# Reviewing a minibinder against the bacterial ribonuclease P protein component

A leucine in a loop of the bacterial ribonuclease P protein component offers a binder both a backbone to pair with and a hydrophobic side chain to cover. The rest of the site is rich in lysine and arginine. All structures and binding outcomes here are computed, not measured.

Target: MLPFKNRLTRKKDHEQVQKLGNFVSLDNIAIKFMPNDLRDVRVGIVVGLKYSKKAVERNLVKRMIREIVQAELKNMEKGVDIVIMARKREEEKTRNINFKKNIQEALTRGQLLIKTKEKI

Starting binder, 69 residues: DDEEAEKLAEKFVKEVAKEFGATSYKIRVFSENDGYYFVMVDFKNDDGTFYVFIEFDDKDIIDVYLIGD

In silico complex, binder last:
């Protein structure tokens, strides 16, 4: 479960990431991200209304994405605020969408993962 | 151009405001990345204030997100 200290919860922090953040888009996942003045990673997760109009289902997807992000925390560059957007552009069969794969790839393209090719 | 994207943002904000039954709104942020546009809006209705951002391109709304739900 993603620790509370690693959650981006304040409206003003979301505003800054939306205003100033770099962007990566990959199918059903997009991220915006920017440096912060902390020595930590903070992650906000939003799920689109077109993905589901049911709050219960959107919250389930948020929990799924929090688990994925928690597994990546130790491998992430510190000092960044990230907003992860889960969305649906086409019809989907839902639960088997590659959220994990697409989040990992988005983090890679954003250069948000610690580079340890040969010496992990 | 930025001016046409701003007109489109206003159009989409008004469309989304109707969906939320909003009595007023305030645009907080407008930004562009790689042909994707984002507008962050405070909507107010009888239930309170809620914070939304709308992702769109030069054609349509891609998605609408609630912050803090």
């Amino acid at each position: 479960m993603l620790p509370f200290k690693n959650r981006l919860t304040r409206k003003k922090d979301h505003e800054q990431v939306q205003k100033l953040g770099n962007f990566v888009s990959l199918d059903n996942i997009a991220i915006k991200f920017m440096p912060n003045d902390l020595r930590d990673v903070r992650v906000g997760i939003v799920v689109g209304l077109k993905y589901s109009k049911k709050a219960v289902e959107r919250n389930l997807v948020k929990r799924m994405i929090r688990e994925i992000v928690q597994a990546e925390l130790k491998n992430m560059e510190k000092g960044v605020d990230i907003v992860i957007m889960a969305r649906k552009r086409e019809e989907e069969k839902t639960r088997n969408i590659n959220f994990k794969k697409n989040i990992q790839e988005a983090l890679t393209r954003g250069q948000l993962l610690i580079k340890t090719k040969e010496k992990i | 151009d930025d001016e046409e994207a701003e007109k489109l943002a206003e159009k989409f904000v008004k469309e989304v405001a109707k969906e939320f039954g909003a009595t007023s709104y305030k645009i907080r942020v407008f930004s562009e990345n790689d042909g994707y546009y984002f507008v962050m809006v405070d909507f107010k209705n009888d239930d309170g204030t809620f914070y939304v951002f709308i992702e769109f391109d030069d054609k349509d709304i891609i998605d609408v997100y609630l912050i803090g739900d």

That leucine, target L49, pairs with V64 on the binder's fourth strand. Below, replacements are always in the binder, and the residues they touch are the target's. Each round is compared with the parent, the best design so far, and only improvements are carried forward.

## 1. K14T, R28L, S31T

Helical K14 has no steady contact. On the first strand, R28 lies near like-charged K11, and S31 hydrogen-bonds to K32 and the Q18 backbone. The predicted binding outcome, against the parent, is a loss.

T31 keeps both bonds and adds K19, while L28 grazes K11 and E15. These contacts do not explain the decline.

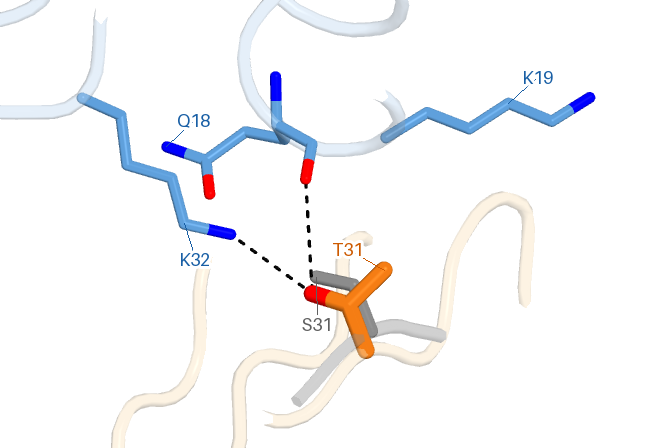
S31T with target Q18, K19 and K32, showing the old side chain in gray, the new in orange and target residues in blue. The close-ups each come from a single predicted structure, whose polar contacts are dashed; some don't hold up in repeat predictions, and the text doesn't count them.

## 2. F20L, Y36L, F53I

Helical F20 rests on L49, second-strand Y36 on F23 and S25, and third-strand F53 on Q18, V46 and M85. The variant gains predicted affinity and becomes the parent.

L20 retains L49, L36 retains F23 and I53 retains Q18, while binder F38 now reaches M85. Smaller hydrophobic side chains may fit better, though no single replacement can be credited.

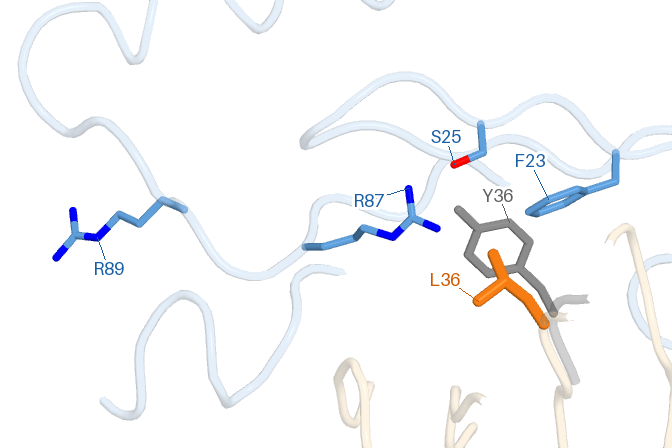
Y36L with target F23, S25, R87 and R89.

## 3. F38D, D42W, I53N

On the second strand, F38 covers F23, K32 and M85, and D42 forms a salt bridge with K11. I53 meets Q18. Together, these replacements greatly weaken predicted affinity.

D38 pairs with K32, W42 leans on K11, and N53 only brushes Q18 and M85. The new charge pair probably cannot repay the lost hydrophobic packing.

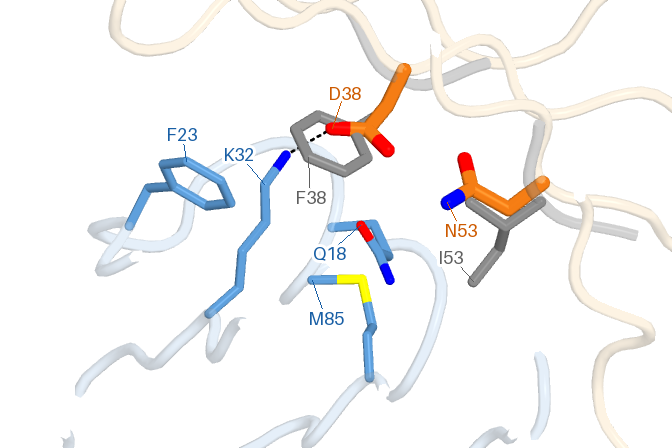
F38D and I53N with target Q18, F23, K32 and M85.

## 4. S31I, L36F, D42E

These changes are made where S31 bonds to Q18 and K32, L36 touches F23, and D42 pairs with K11. The computed outcome for binding is essentially no change.

I31 loses the hydrogen bonds and E42 the salt bridge, while F36 adds S25. Extra packing may offset the losses.

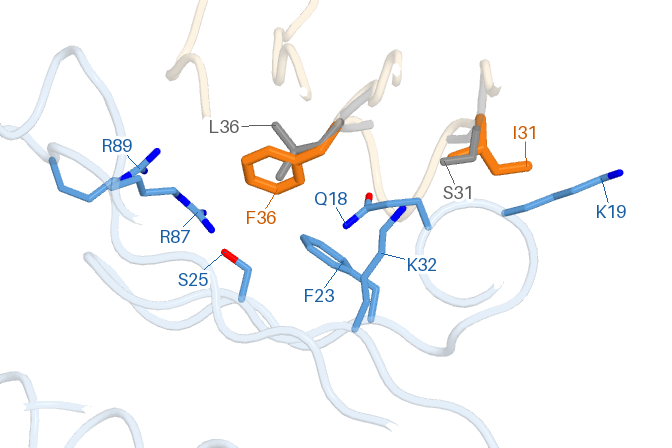
L36F and S31I with target Q18, K19, F23, S25 and K32.

## 5. Y51H, D63P, I67M

Third-strand Y51 touches K11, and loop residue I67 touches H14. Fourth-strand D63 hydrogen-bonds to the L49 and K50 backbone. The variant's modelled binding falls far below the parent's.

H51 and M67 keep their partners, but P63 loses those bonds and binder L66 leaves L49. Proline probably disrupts the strand's fit against the target loop.

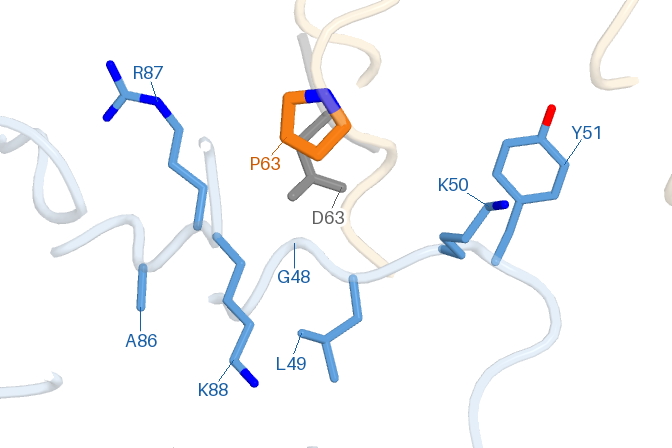
D63P with target G48, L49, K50 and R87.

## 6. F38Q, I53H, I61Y

F38 lies against F23, K32 and M85, and I53 against Q18. The backbone of loop residue I61 bonds to K50. Relative to the parent, the predicted result is a large loss.

Y61 keeps its bond, and H53 bonds to Q18 and touches M85, but Q38 makes only glancing contacts. As in round 3, losing the phenylalanine is a plausible cause.

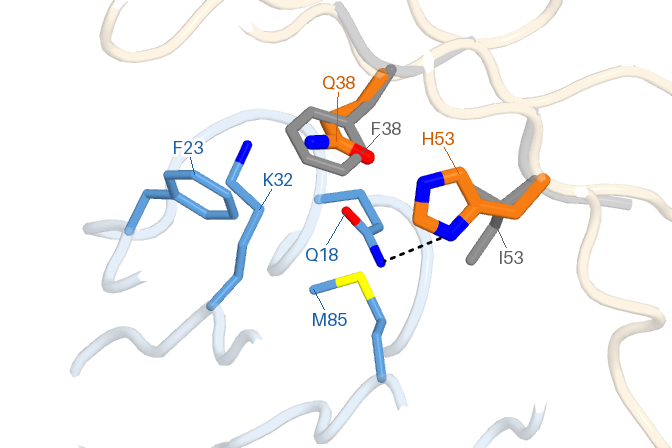
F38Q and I53H with target Q18, F23, K32 and M85.

## 7. S31W, D42W, I67N

S31 bonds to Q18 and K32, D42 pairs with K11, and I67 meets H14. This variant loses predicted affinity.

W31 lies on Q18 and K32, W42 lies on K11 and K12, and N67 bonds to the I45 backbone. Binder N33 loses its K32 bond and L36 leaves F23, suggesting that the added bulk displaces neighbors.

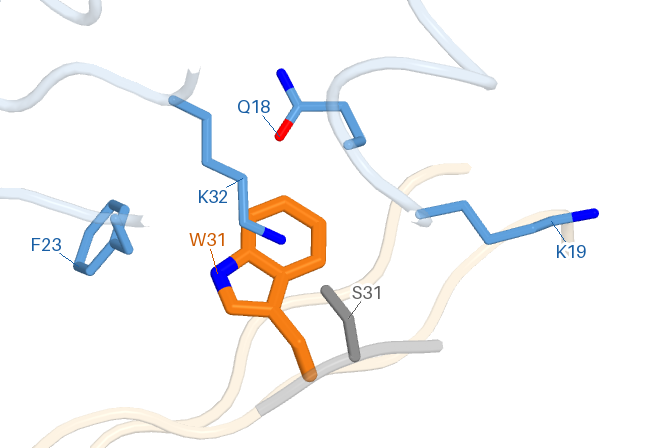
S31W with target Q18, K19, F23 and K32.

## 8. N33T, D42T, E55K

First-strand N33 touches F23 and bonds to K32. D42 pairs with K11, and third-strand E55 with R87. This combination sharply weakens computed affinity.

No reliable bound arrangement emerges, so the new contacts are unknown. Removing two acids and adding a lysine probably suits this positive surface poorly.

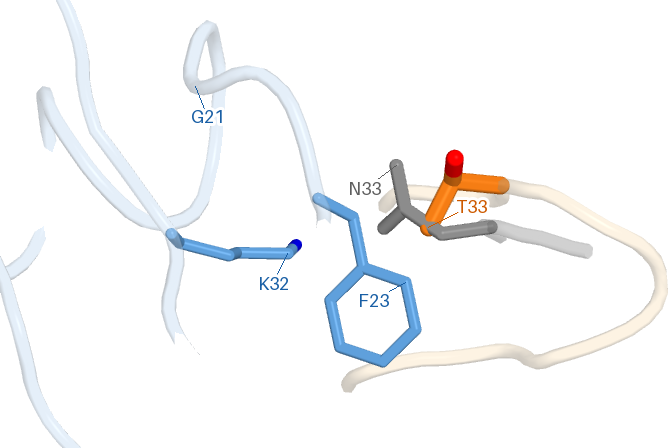
N33T with target G21, F23 and K32.

## 9. K7R, N33H, I67V

The changes fall on helical K7, which has no steady partner, N33 beside F23 and K32, and I67 beside H14. Binding is predicted to stay about the same.

R7 remains out of contact, H33 keeps the F23 contact and K32 bond, and V67 still meets H14. Preserved interactions likely explain the tie.

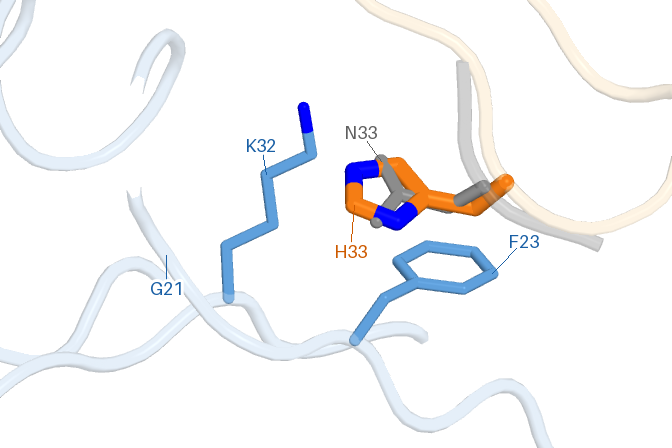
N33H with target G21, F23 and K32.

## 10. M40N, E55Y, D63Q

Second-strand M40 spans K11, H14 and E15 on a target helix. E55 pairs with R87, and D63 bonds to the L49 and K50 backbone. The variant's predicted binding underperforms the parent's by a wide margin.

N40 touches only Q18, and Y55 meets R87 without a salt bridge. Q63 keeps both bonds, so lost helix packing and charge are the likelier causes.

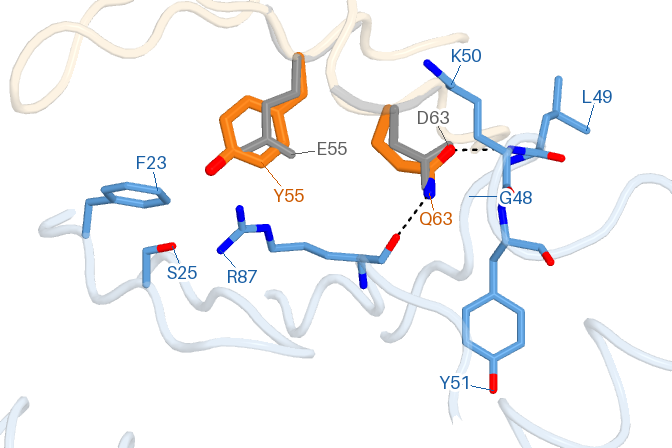
D63Q and E55Y with target G48, L49, K50 and R87.

## 11. Y51Q, E55D, I62Q

Y51 rests on K11, E55 pairs with R87, and fourth-strand I62 skims K50 and R87. The computed binding outcome, compared with the parent, is a large loss.

Q51 still touches K11 and the Q62 backbone bonds to K50, but D55 scarcely reaches R87. Aspartate keeps the charge yet may be too short.

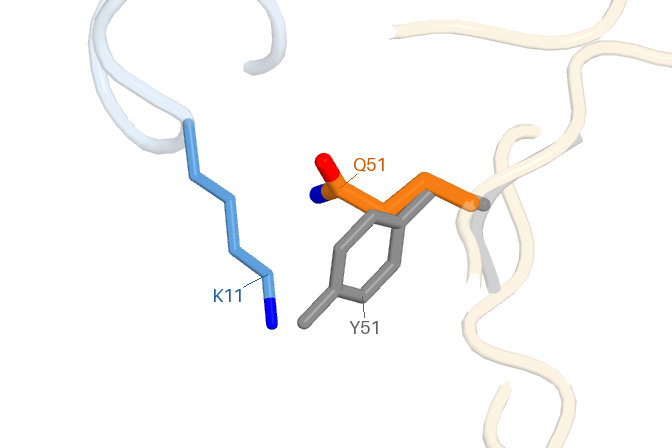
Y51Q with target K11.

## 12. L20K, N33Q, Y65V

L20 touches L49, and N33 meets F23 and K32. Fourth-strand Y65 spreads over V46, V47, G48 and M85. The variant loses much of its predicted affinity.

The binder cannot be placed with confidence. Valine may underfill the tyrosine's space, and lysine brings charge to a hydrophobic contact.

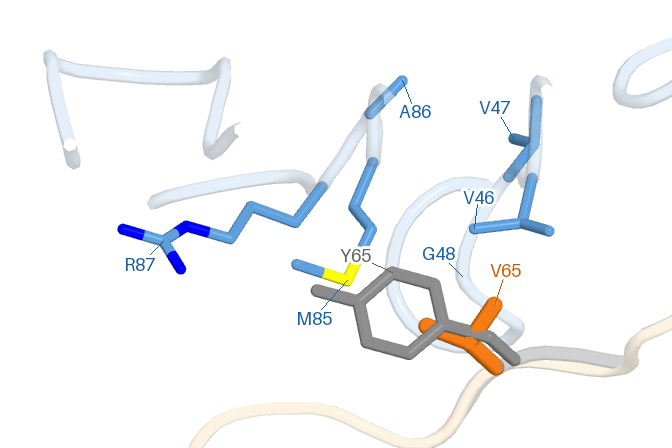
Y65V with target V46, V47, G48 and M85.

## 13. Y51F, E55A, I62F

In the parent, Y51 contacts K11, E55 pairs with R87, and I62 grazes K50 and R87. These replacements weaken modelled affinity.

F51 keeps K11 and F62 leans on R87, while A55 has no steady partner. The missing salt bridge is again a likely cost.

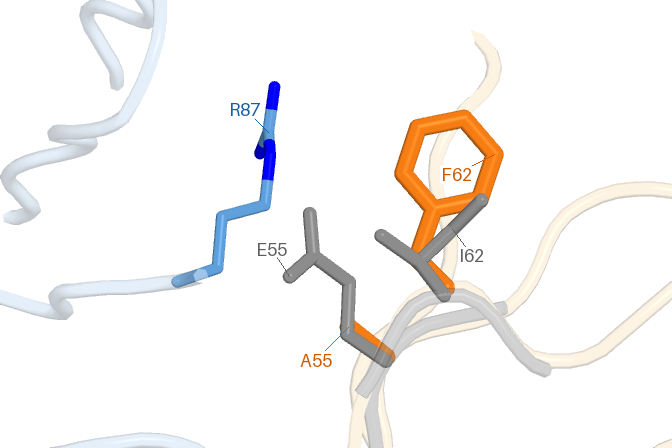
I62F and E55A with target R87.

## 14. E55Y, L66P, I67W

The binder changes where E55 pairs with R87, fourth-strand L66 covers L49, and I67 meets H14. The predicted outcome is a steep decline.

W67 bonds to H14 and adds R10 and K11, and P66 still touches L49, but Y55 leaves R87. That loss, or strand distortion by proline, may outweigh the additions.

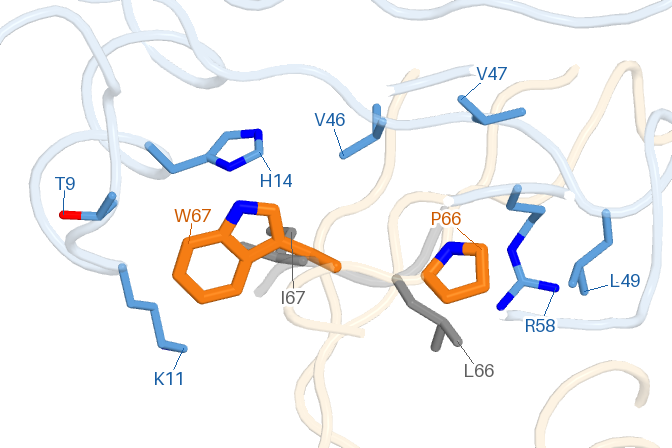
I67W and L66P with target K11, H14 and L49.

## 15. S31T, N33H, G68N

S31 bonds to Q18 and K32, N33 meets F23 and K32, and loop residue G68 has no steady contact. The variant outperforms the parent in predicted binding and replaces it.

T31 and H33 both bond to K32, T31 touches K19, and N68 bonds to the T9 backbone. That new bond may help, since S31T and N33H appeared earlier without a gain, but no variant isolates it.

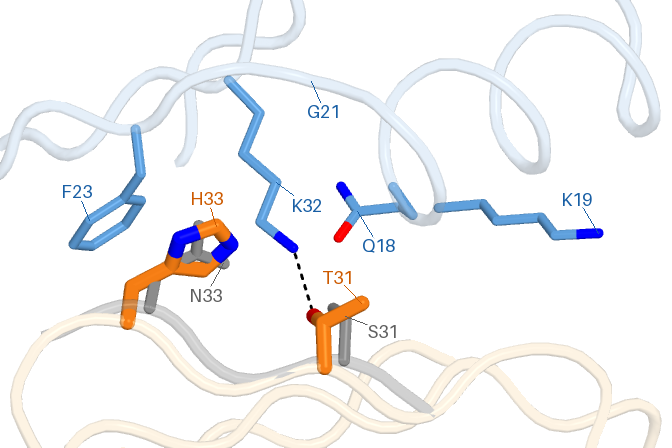
N33H and S31T with target Q18, K19, F23 and K32.

## 16. Y65M, L66M, D69Y

Y65 covers V46 through G48, M85 and R87, and L66 touches L49. Terminal D69 forms salt bridges with R58 and K62. Against the new parent, the predicted result is a loss.

M65 keeps all but R87, and M66 keeps L49. Y69 moves to T9, R10, K11 and H14, and giving up its position's salt bridges probably contributes.

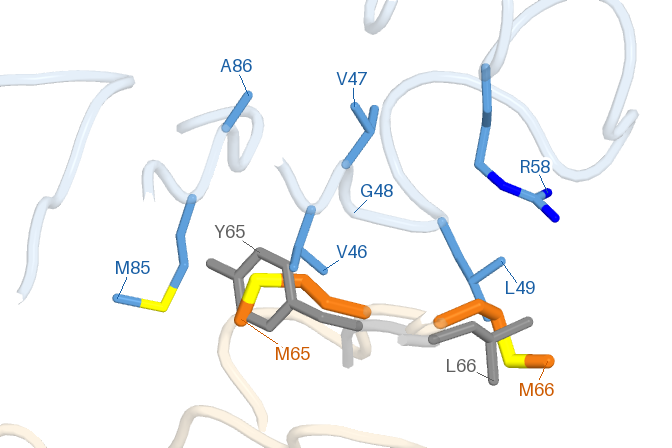
Y65M and L66M with target V46, V47, G48, L49 and M85.

## 17. I61L, Y65E, D69N

The I61 backbone bonds to K50, Y65 covers the patch around V46 and M85, and D69 pairs with R58 and K62. The variant loses substantial predicted affinity.

Binder I62 takes over the K50 bond from L61, E65 retains only V46 and V47, and N69 brushes N59 and K62. A charge on a hydrophobic patch and the lost salt bridges likely both hurt.

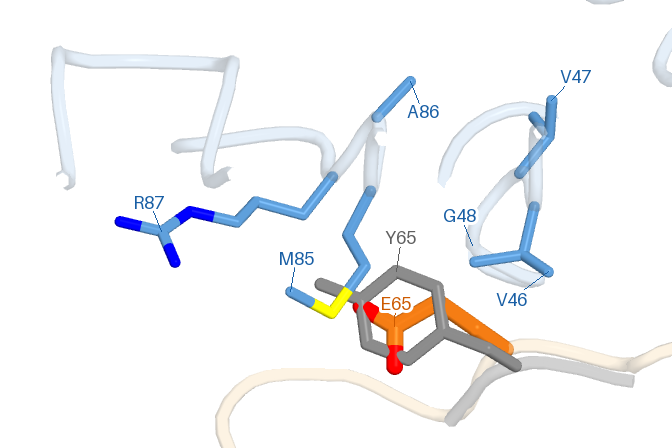
Y65E with target V46, V47, G48 and M85.

## What this target wants

The best design comes from round 15 and carries F20L, S31T, N33H, Y36L, F53I and G68N. It is predicted to bind far better than the start, with a confidently modelled interface.

Final binder: DDEEAEKLAEKFVKEVAKELGATSYKIRVFTEHDGLYFVMVDFKNDDGTFYVIIEFDDKDIIDVYLIND

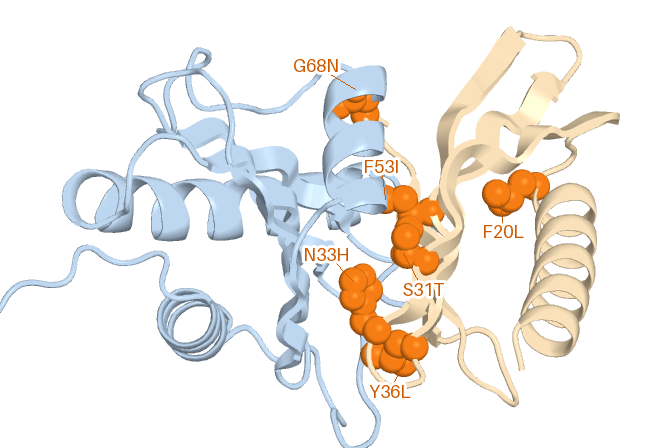
The final complex, with the target in pale blue, the binder in pale orange and side chains that differ from the start as orange spheres.

Because replacements come in groups, preferences at single positions are inferences. The predictions favor a fourth strand held against the target's L49 loop by the V64 backbone and the D63 side chain, with a large aromatic at 65 over V46 and M85. They also favor hydrophobic packing from binder F38 and M40, alongside aliphatic residues at 20, 36 and 53.

Around this center, the favored designs have acids that reach the target's positive charges: glutamate at 55 for R87 and aspartate at 69 for R58 and K62. The salt bridge from binder D42 to K11 looks more dispensable. Polar side chains at 31 and 33 suit target K32, and asparagine at 68 suits the T9 backbone.

The predictions argue against proline in the fourth strand, polar replacements at 38 or 40, a small or charged residue at 65, and shortening or removing the acid at 55. Every variant that adds tryptophan also fares worse, even when it makes new contacts.